The target is a bacterial plasmid stabilization protein.

Target sequence: MVWIVQLARSAKRTLDRAPARDRARLIEALAAMADNPFGGDIGRLKNQPATFRRRVGAFRIFFDVDPDRQVVAVVDIRRRTSATY

Starting antibody Fv, numbered sequentially along each chain: VH: EVQLQQSGAELVKPGASVKLSCKASGYTFILSYMHWVKQRPGQGLEWIGLIHPFSGKTYYNEKFKTRATLTVDKSSSTAYMQLSSLTSEDSAVYYCARTPAFGTPGYIDVWGTGTTVTVSS VL: QIVLTQSPALMAASPGEKVTITCSVSSSINSFYLHWYQQKSETSPKPWIYGTSNLESGVPIRFSGSGSGTSYSLTISSLEAEDAATYYCQQSSNSIWTFGGGTKLEIK

Structure prediction before any mutation:
């Protein structure tokens, strides 16, 4: 199935600012999502703006899926932070 | 600027094979799909297939599935189409075309320059 | 395989006339998957209308698209000489894409 991966502006900004090695890993994860949105390290979220989270090293890709339009909507990309503070 | 630069015209004999190239620039190659489209002189557009550059995964029009092979070289951002067992019906312009990572689903926003293939006895 | 049938295959019209080109789809599709391209002689096709009704950047507002299900159309409200071209519809509702046969539009 052919999927279109769409990045929200904030997600694109995080991708562009990521260190080069992390950006390369994120780009590969986004490319893989076009073949299968659920093929990676996926967690389902509750009571969040996005339904799913994909772990990519120190980063998390937050996304929704629109099956009718075959779109993976990437709502945000965030670096993991310590919960100790 | 997004560009798709295609290889030059080909003159080939019936029964031979041809391998056409399409060099992409101005965007992240693996974040899009590459399509190939045939157009015979004075005829309409005919979709051959697509390839996902990241995985190499392909989808083909059934008419071309046994004779067309789509590949990519990620390091050079180049897509290829090999067409075998050529006949005069294969004389056409062949376009590469992309679907971007950003935009509407299934919409081709950039077309290549086209490669003319002439099959003559 | 989803078949797209365009009508008419060839037409001529005078400047200022309203022109409508149709695209029939063999089974119902979501209108987001129906697109139009313009092609002039000796050039590559150009993206023109996407998702049935959205004009590509630079497309004159005299162009419009409409439709749903199995029936779609491209309309030019007042034909201009530069609109002479072949117009193709295309569907992308699954992993196997198809084009319509084209409508060649000529100026009388």
């Amino acid at each position: 199935m052919v999927w279109i991966v769409q990045l929200a502006r904030s997600a694109k900004r995080t991708l562009d600012r990521a260190p080069a090695r992390d950006r390369a890993r994120l780009i590969e994860a986004l490319a893989a999502m076009a073949d299968n949105p659920f093929g990676g390290d996926i967690g389902r979220l509750k009571n969040q703006p996005a339904t799913f989270r994909r772990r990519v090293g120190a980063f998390r890709i937050f996304f929704d899926v629109d099956p009718d339009r075959q779109v993976v909507a990437v709502v945000d990309i965030r670096r993991r932070t310590s919960a100790t503070y | 600027e997004v560009q798709l630069q295609q290889s030059g015209a080909e003159l080939v004999k019936p029964g031979a094979s041809v391998k056409l190239s399409c060099k992409a620039s101005g965007y992240t190659f693996i974040l899009s799909y590459m399509h190939w489209v045939k157009q015979r002189p004075g005829q309409g557009l005919e979709w051959i297939g697509l390839i996902h550059p990241f995985s190499g995964k392909t989808y083909y029009n059934e008419k071309f599935k046994t004779r067309a092979t789509l590949t990519v070289d990620k390091s050079s951002s180049t897509a290829y189409m090999q067409l075998s067992s050529l006949t005069s019906e294969d004389s056409a312009v062949y376009y590469c075309a992309r679907t971007p990572a950003f935009g509407t689903p299934g919409y081709i926003d950039v077309w290549g320059t086209g490669t003319t293939v002439t099959v003559s006895s | 395989q989803i078949v797209l049938t365009q009508s008419p295959a060839l037409m001529a019209a005078s400047p200022g006339e309203k022109v409508t080109i149709t695209c029939s789809v063999s089974s119902s599709i979501n209108s987001f998957y129906l697109h139009w391209y313009q092609q002039k002689s000796e050039t590559s096709p150009k993206p023109w209308i996407y998702g049935t009704s959205n004009l590509e950047s630079g497309v004159p507002i005299r162009f419009s698209g409409s439709g749903s299900g199995t029936s779609y159309s491209l309309t030019i409200s007042s034909l201009e000489a530069e609109d002479a071209a072949t117009y193709y519809c295309q569907q992308s509702s699954n992993s196997i894409w198809t084009f319509g046969g084209g409508t060649k539009l000529e100026i009388k």

Every structure here is computed, and every statement about binding is a prediction drawn from those modelled interfaces, not a measurement.

Against the target, the form carrying VH H52->K and VH S55->N is predicted to perform far worse than the starting design. In the starting model, these CDR-H2 residues hydrogen-bond to D35 on the target's helix, and VH H52 also rests against target A31 and D35. The variant cannot be placed on the target with any confidence, so there are no new contacts to read. Lysine might seem a natural partner for aspartate, but a long, flexible chain may be a poor substitute for a compact ring here. The effects of the two swaps cannot be separated, and neither is kept.

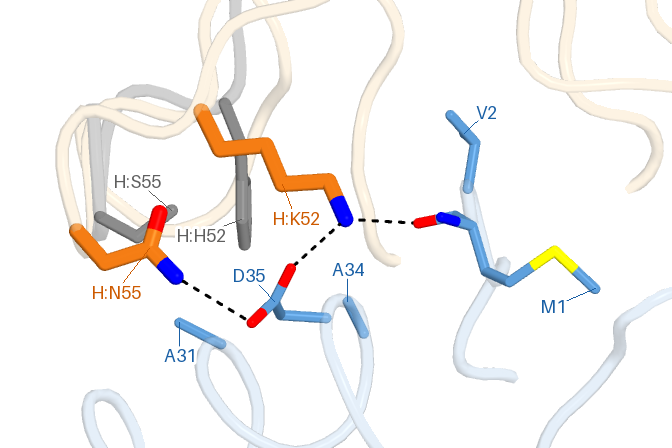
VH H52->K and VH S55->N are shown near target A31, A34 and D35, with old side chains in gray, new ones in orange and target residues in blue. Throughout, dashed lines are the polar contacts of just the one model drawn; the text goes by what most predictions agree on, which may be fewer bonds.

The next step pairs VH T28->I with VH F54->H, and the modelled binding is on par with that of the starting design. In CDR-H1, isoleucine turns a glancing contact with target I27 into proper packing. In CDR-H2, histidine still covers target A31 and A32, as phenylalanine does, and exchanges packing against target E28 for a hydrogen bond to it. Elsewhere, VH H52 reaches target A34, but VH Y33 and VL Y33 lose hydrogen bonds to the backbone of target A34 and D68, respectively, and VL F32 leaves target R69. Gains and losses may simply cancel, and the starting design remains the current lead.

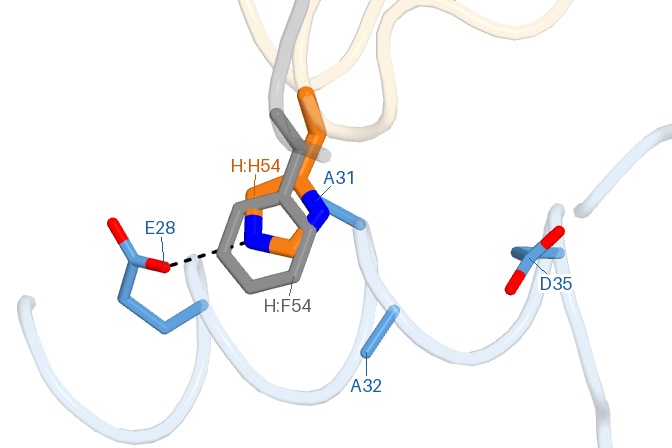
VH F54->H is shown with target E28, A31, A32 and D35.

For the binder in complex with the target, VH Y33->W together with VH F102->L is predicted to enhance affinity. The CDR-H1 tryptophan gives up the tyrosine's hydrogen bonds to the backbone of target W3 and A34, and instead spreads over target V2, W3, I4 and A34. In CDR-H3, leucine keeps the phenylalanine's contact with target L7 and adds V5 on the same strand, while neighbouring VH G103 forms a backbone hydrogen bond with target V5. The improvement comes even though VH H52 and S55 lose their hydrogen bonds to target D35. This step alone cannot say which swap is responsible, and both enter the current lead.

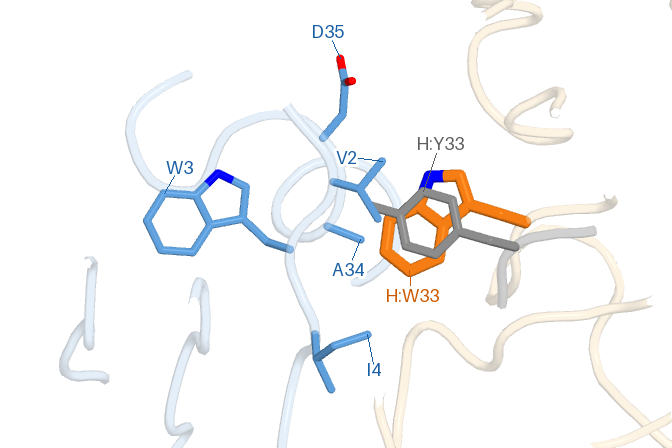
VH Y33->W is shown with target V2, W3, I4, A34 and D35.

Following VH G103->A, computed binding to the target is essentially unaltered. The CDR-H3 glycine makes a backbone hydrogen bond with target V5, whereas alanine only grazes target I4 and V5. The added methyl group seems to be tolerated without finding anything useful to fill, and the contacts do not explain why losing the hydrogen bond costs so little. Glycine stays.

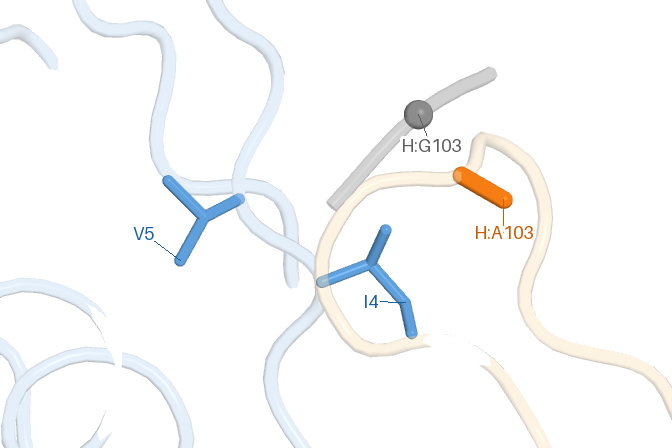
VH G103->A is shown beside target I4 and V5.

Introduced into the current lead, VH W33->T and VH F54->Y produce a large predicted loss in binding. Threonine retains only target V2 from the broad patch that tryptophan covers, and VH A101 loses its backbone hydrogen bond with target V5. The tyrosine at VH 54 lies against target E28, A31 and A32 just as phenylalanine does. The contacts therefore point toward the shrunken side chain at VH 33, although a cost from the new hydroxyl at VH 54 cannot be excluded. Both swaps are dropped.

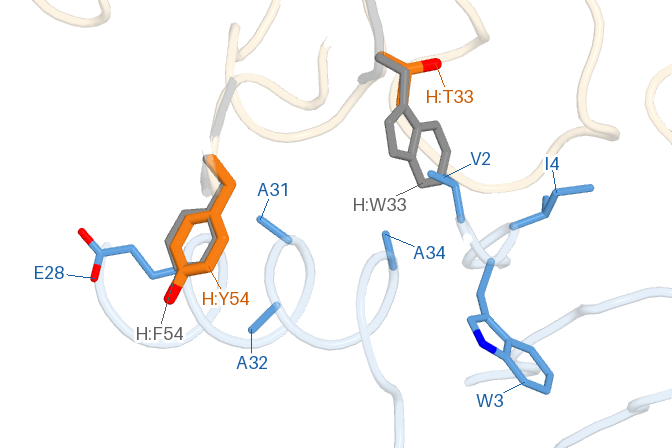
VH W33->T and VH F54->Y are shown with target V2, W3, I4, E28, A31, A32 and A34.

The VH W33->Y form is expected to perform better against the target than the current lead. The restored tyrosine covers less surface, but it holds target V2 and again hydrogen-bonds to the backbone of target W3 and A34. The hydrogen bonds from VH H52 and S55 to target D35 also return. A phenol ring apparently suits this spot better than the bulkier indole, bridging the target's N-terminal segment and helix while letting CDR-H2 settle. This variant becomes the current lead. It differs from the start only by VH F102->L, so the earlier gain can now be credited to that leucine.

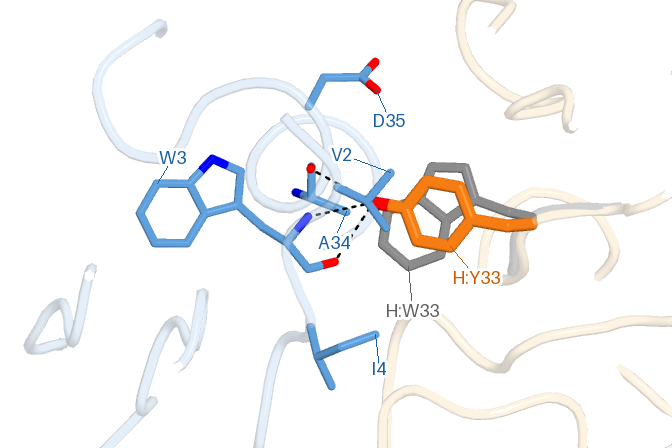
VH W33->Y is shown with target V2, W3, I4, A34 and D35.

With VH Y59->M and VH T104->I together, modelled binding is weaker than that of the current lead. The CDR-H2 tyrosine lies against target V2 and hydrogen-bonds to the backbone of target M1, while methionine merely brushes V2. In CDR-H3, isoleucine replaces a threonine that has no consistent contact, and it scarcely reaches target I4. VH P105 and VL W97 gain packing on target I4 and V2, respectively, but the VH G103 bond to target V5 and the VL Y33 contact with target Q70 disappear. Losing the ring at VH 59 is a plausible cause, though it is not isolated, and neither swap is retained.

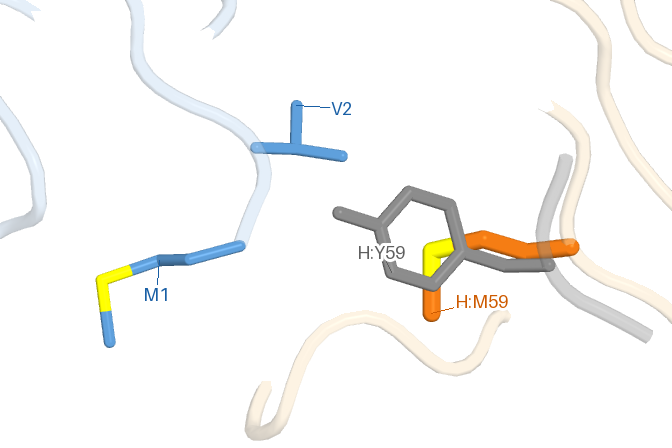
VH Y59->M is shown with target M1 and V2.

In the modelled complex, VH F54->G is a strongly affinity-reducing change. Phenylalanine lies across target E28, A31 and A32, where the small alanines leave a shallow helical surface for a ring to cover. Glycine makes no lasting contact, and VH H52 and S55 also lose their hold on target D35. The ring probably both buries this surface and steadies CDR-H2, which glycine would make more flexible. Phenylalanine stays in the current lead.

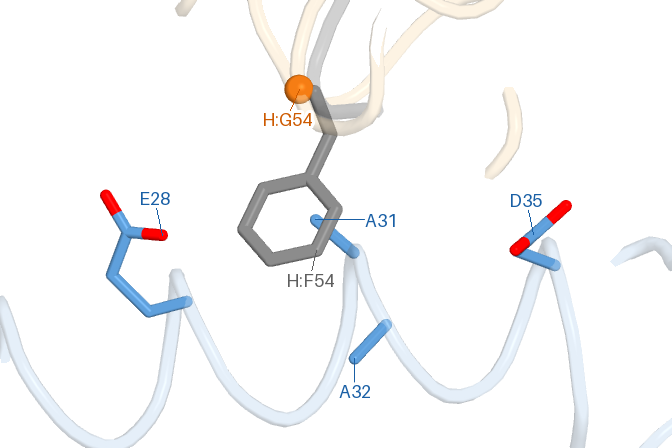
VH F54->G is shown with target E28, A31, A32 and D35.

After VL F32->Y, predicted binding is about the same. This CDR-L1 ring keeps its contact with target R69, and as tyrosine it also meets target V71 and hydrogen-bonds to target Q6. The added contacts bring no clear benefit, perhaps because the new hydrogen bond only replaces one with water. The swap is not taken forward.

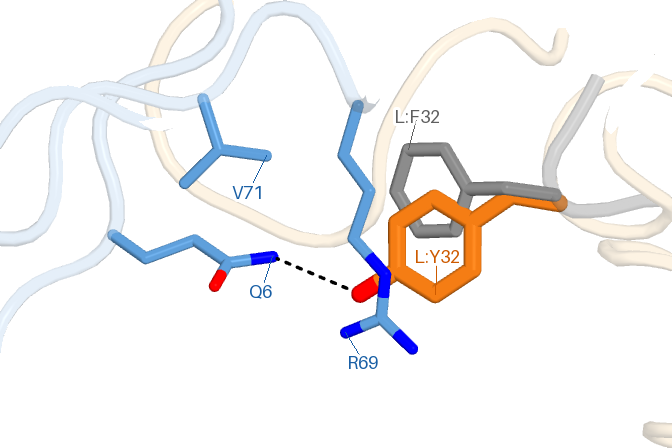
VL F32->Y is shown with target Q6, R69 and V71.

Made together in the current lead, VH T99->M and VL Y33->L produce a computed gain in binding. Threonine at the base of CDR-H3 hardly reaches target I4, whereas the longer, nonpolar methionine sits against it. In CDR-L1, leucine keeps contact with target Q70 but gives up the tyrosine's packing against target R69 and its hydrogen bonds to the backbone of target D68 and Q70. The light chain finds other contacts: VL N30 meets target D68, VL S92 hydrogen-bonds through its backbone to target Q70, and VL S95 bonds to the backbone of target V2. Better burial of target I4 and a resettled light chain could each contribute, so both swaps are carried forward without individual credit.

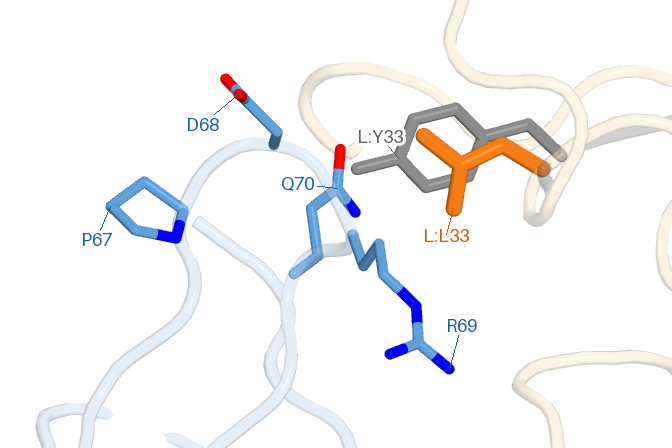
VL Y33->L is shown with target P67, D68, R69 and Q70.

Against the target, the VH L102->Y form is predicted to do worse than the current lead. Tyrosine touches target V5 and L7 just as leucine does, and the only contact lost is between VH Y59 and target M1, so the contacts explain little. Since leucine also outperforms phenylalanine here, this nonpolar patch seems to prefer a branched aliphatic side chain to an aromatic ring. Leucine is kept.

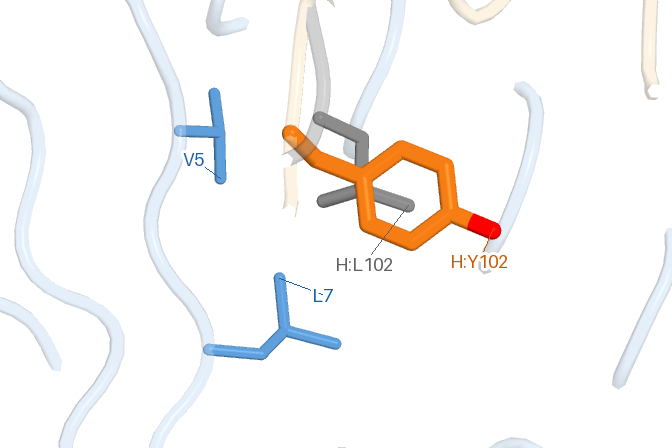
VH L102->Y is shown with target V5 and L7.

For the VH K57->R variant, expected binding is on par with that of the current lead. The CDR-H2 lysine only skims target M1 and D35, while arginine hydrogen-bonds to the backbone of D35. A bond made by a long, mobile side chain at the edge of the interface may be worth little, and lysine remains.

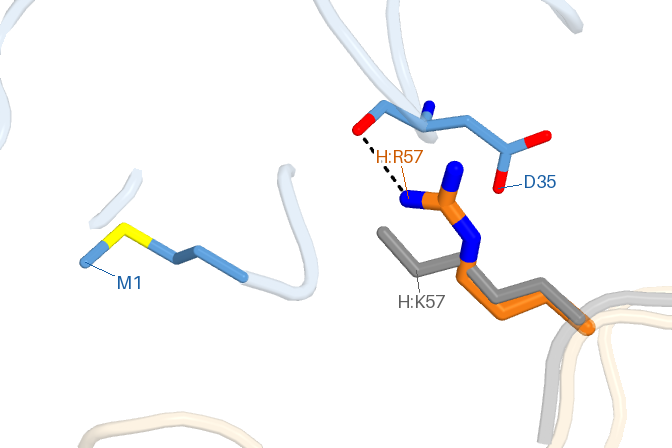
VH K57->R is shown with target M1 and D35.

For the bound complex, VH A101->V is predicted to be an affinity-enhancing change. Valine preserves the alanine's backbone hydrogen bond with target V5 and adds side-chain packing against target V5 and A34. It appears to fill a nonpolar space between strand and helix, and its branched shape suits an extended backbone. Nearby, VH Y33 gains contact with target W3 and VH P105 with target I4, and VH G103 shifts its hydrogen bond from target V5 to Q6. Although VL N30 and F32 lose contact with target D68 and V71, respectively, valine joins the current lead.

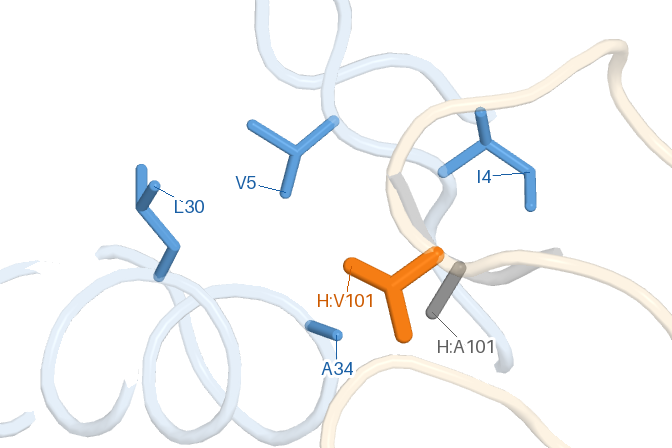
VH A101->V is shown with target I4, V5, L30 and A34.

Following VH Y33->D, modelled binding is sharply reduced. Tyrosine rests against target V2 and W3 and hydrogen-bonds to the backbone of target W3 and A34, while aspartate is left with a faint touch on V2. VH L31 leaves target L30, and VH H52 loses its packing on target A31 and its bond to target D35. A new salt bridge from VH K57 to target D35 does not compensate. Aspartate is probably too short to span the site, and its charge is ill suited to the largely nonpolar surroundings. The swap is discarded.

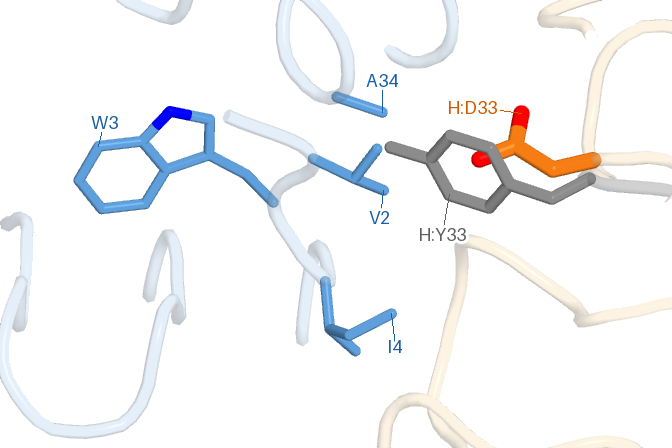
VH Y33->D is shown with target V2, W3, I4 and A34.

Introduced into the current lead, VH T28->F and VH Y33->M produce a predicted loss in binding. Phenylalanine settles against target I27, which threonine only grazes. Methionine keeps target V2 but loses the tyrosine's packing on target W3 and its hydrogen bonds to the target backbone. VH L31 slips from target L30 and VH P105 from target I4 and V71, although some light-chain contacts return. The swaps are not tested separately, but the result fits the earlier preference for tyrosine at VH 33, and neither is kept.

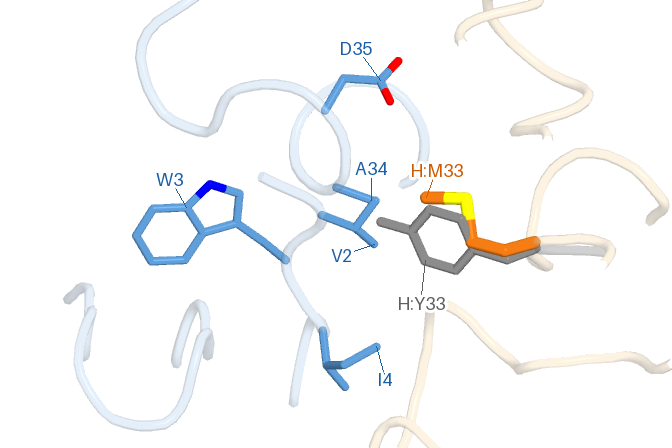
VH Y33->M is shown with target V2, W3, I4, A34 and D35.

The VH Y59->W form is computed to perform on a par with the current lead. Tryptophan keeps the contact with target V2 but loses the tyrosine's packing and hydrogen bond at target M1. Set beside the methionine variant, this suggests that a ring against target V2 matters more than the bond to the target's terminus. Tyrosine is retained.

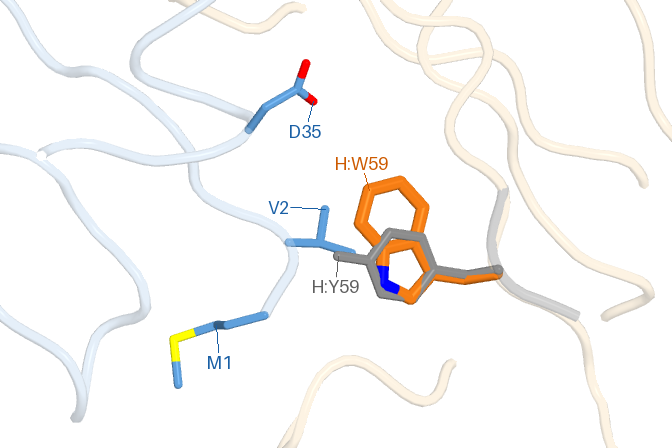
VH Y59->W is shown with target M1, V2 and D35.

The best design overall carries VH T99->M, VH A101->V, VH F102->L and VL Y33->L. It is predicted to bind far better than the start, and its interface is modelled with confidence.

Final sequence: VH: EVQLQQSGAELVKPGASVKLSCKASGYTFILSYMHWVKQRPGQGLEWIGLIHPFSGKTYYNEKFKTRATLTVDKSSSTAYMQLSSLTSEDSAVYYCARMPVLGTPGYIDVWGTGTTVTVSS VL: QIVLTQSPALMAASPGEKVTITCSVSSSINSFLLHWYQQKSETSPKPWIYGTSNLESGVPIRFSGSGSGTSYSLTISSLEAEDAATYYCQQSSNSIWTFGGGTKLEIK

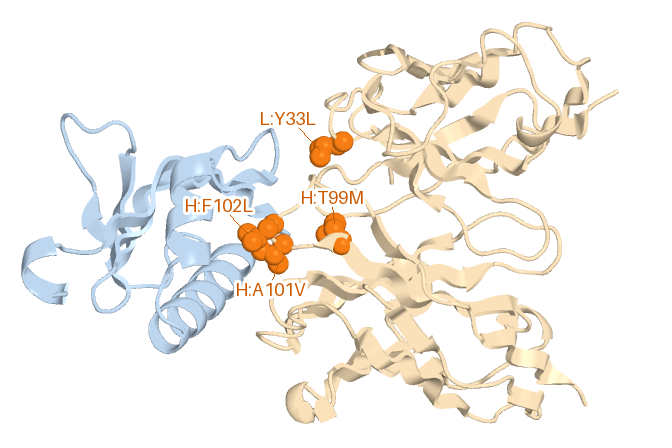
The whole final complex is shown with the target in pale blue, the binder in pale orange and the side chains that differ from the start as orange spheres.

The predictions favor a binder that grips both the target's N-terminal strand and its helix from I27 to D35. Along the strand, they favor aliphatic side chains in CDR-H3: valine at VH 101 between target V5 and A34, and leucine at VH 102 against target V5 and L7, supported by hydrogen bonds from the loop's backbone. Methionine at VH 99 covers target I4, though its benefit is seen only together with leucine at VL 33. Between strand and helix, tyrosine is the preferred residue at VH 33, combining packing on target V2 and W3 with hydrogen bonds to the target backbone.

On the helix, the models favor keeping nonpolar VH I30 and L31, a ring at VH 54 over target A31 and A32, and VH H52 and S55 facing target D35. A ring at VH 59 appears to suit target V2. The changes to avoid are small or charged residues at VH 33, glycine at VH 54, aromatics at VH 102, and the combination of lysine at VH 52 with asparagine at VH 55. Extra hydrogen bonds from VH 57 or VL 32 bring no predicted gain, so close nonpolar fit along the target's strand looks the more promising route.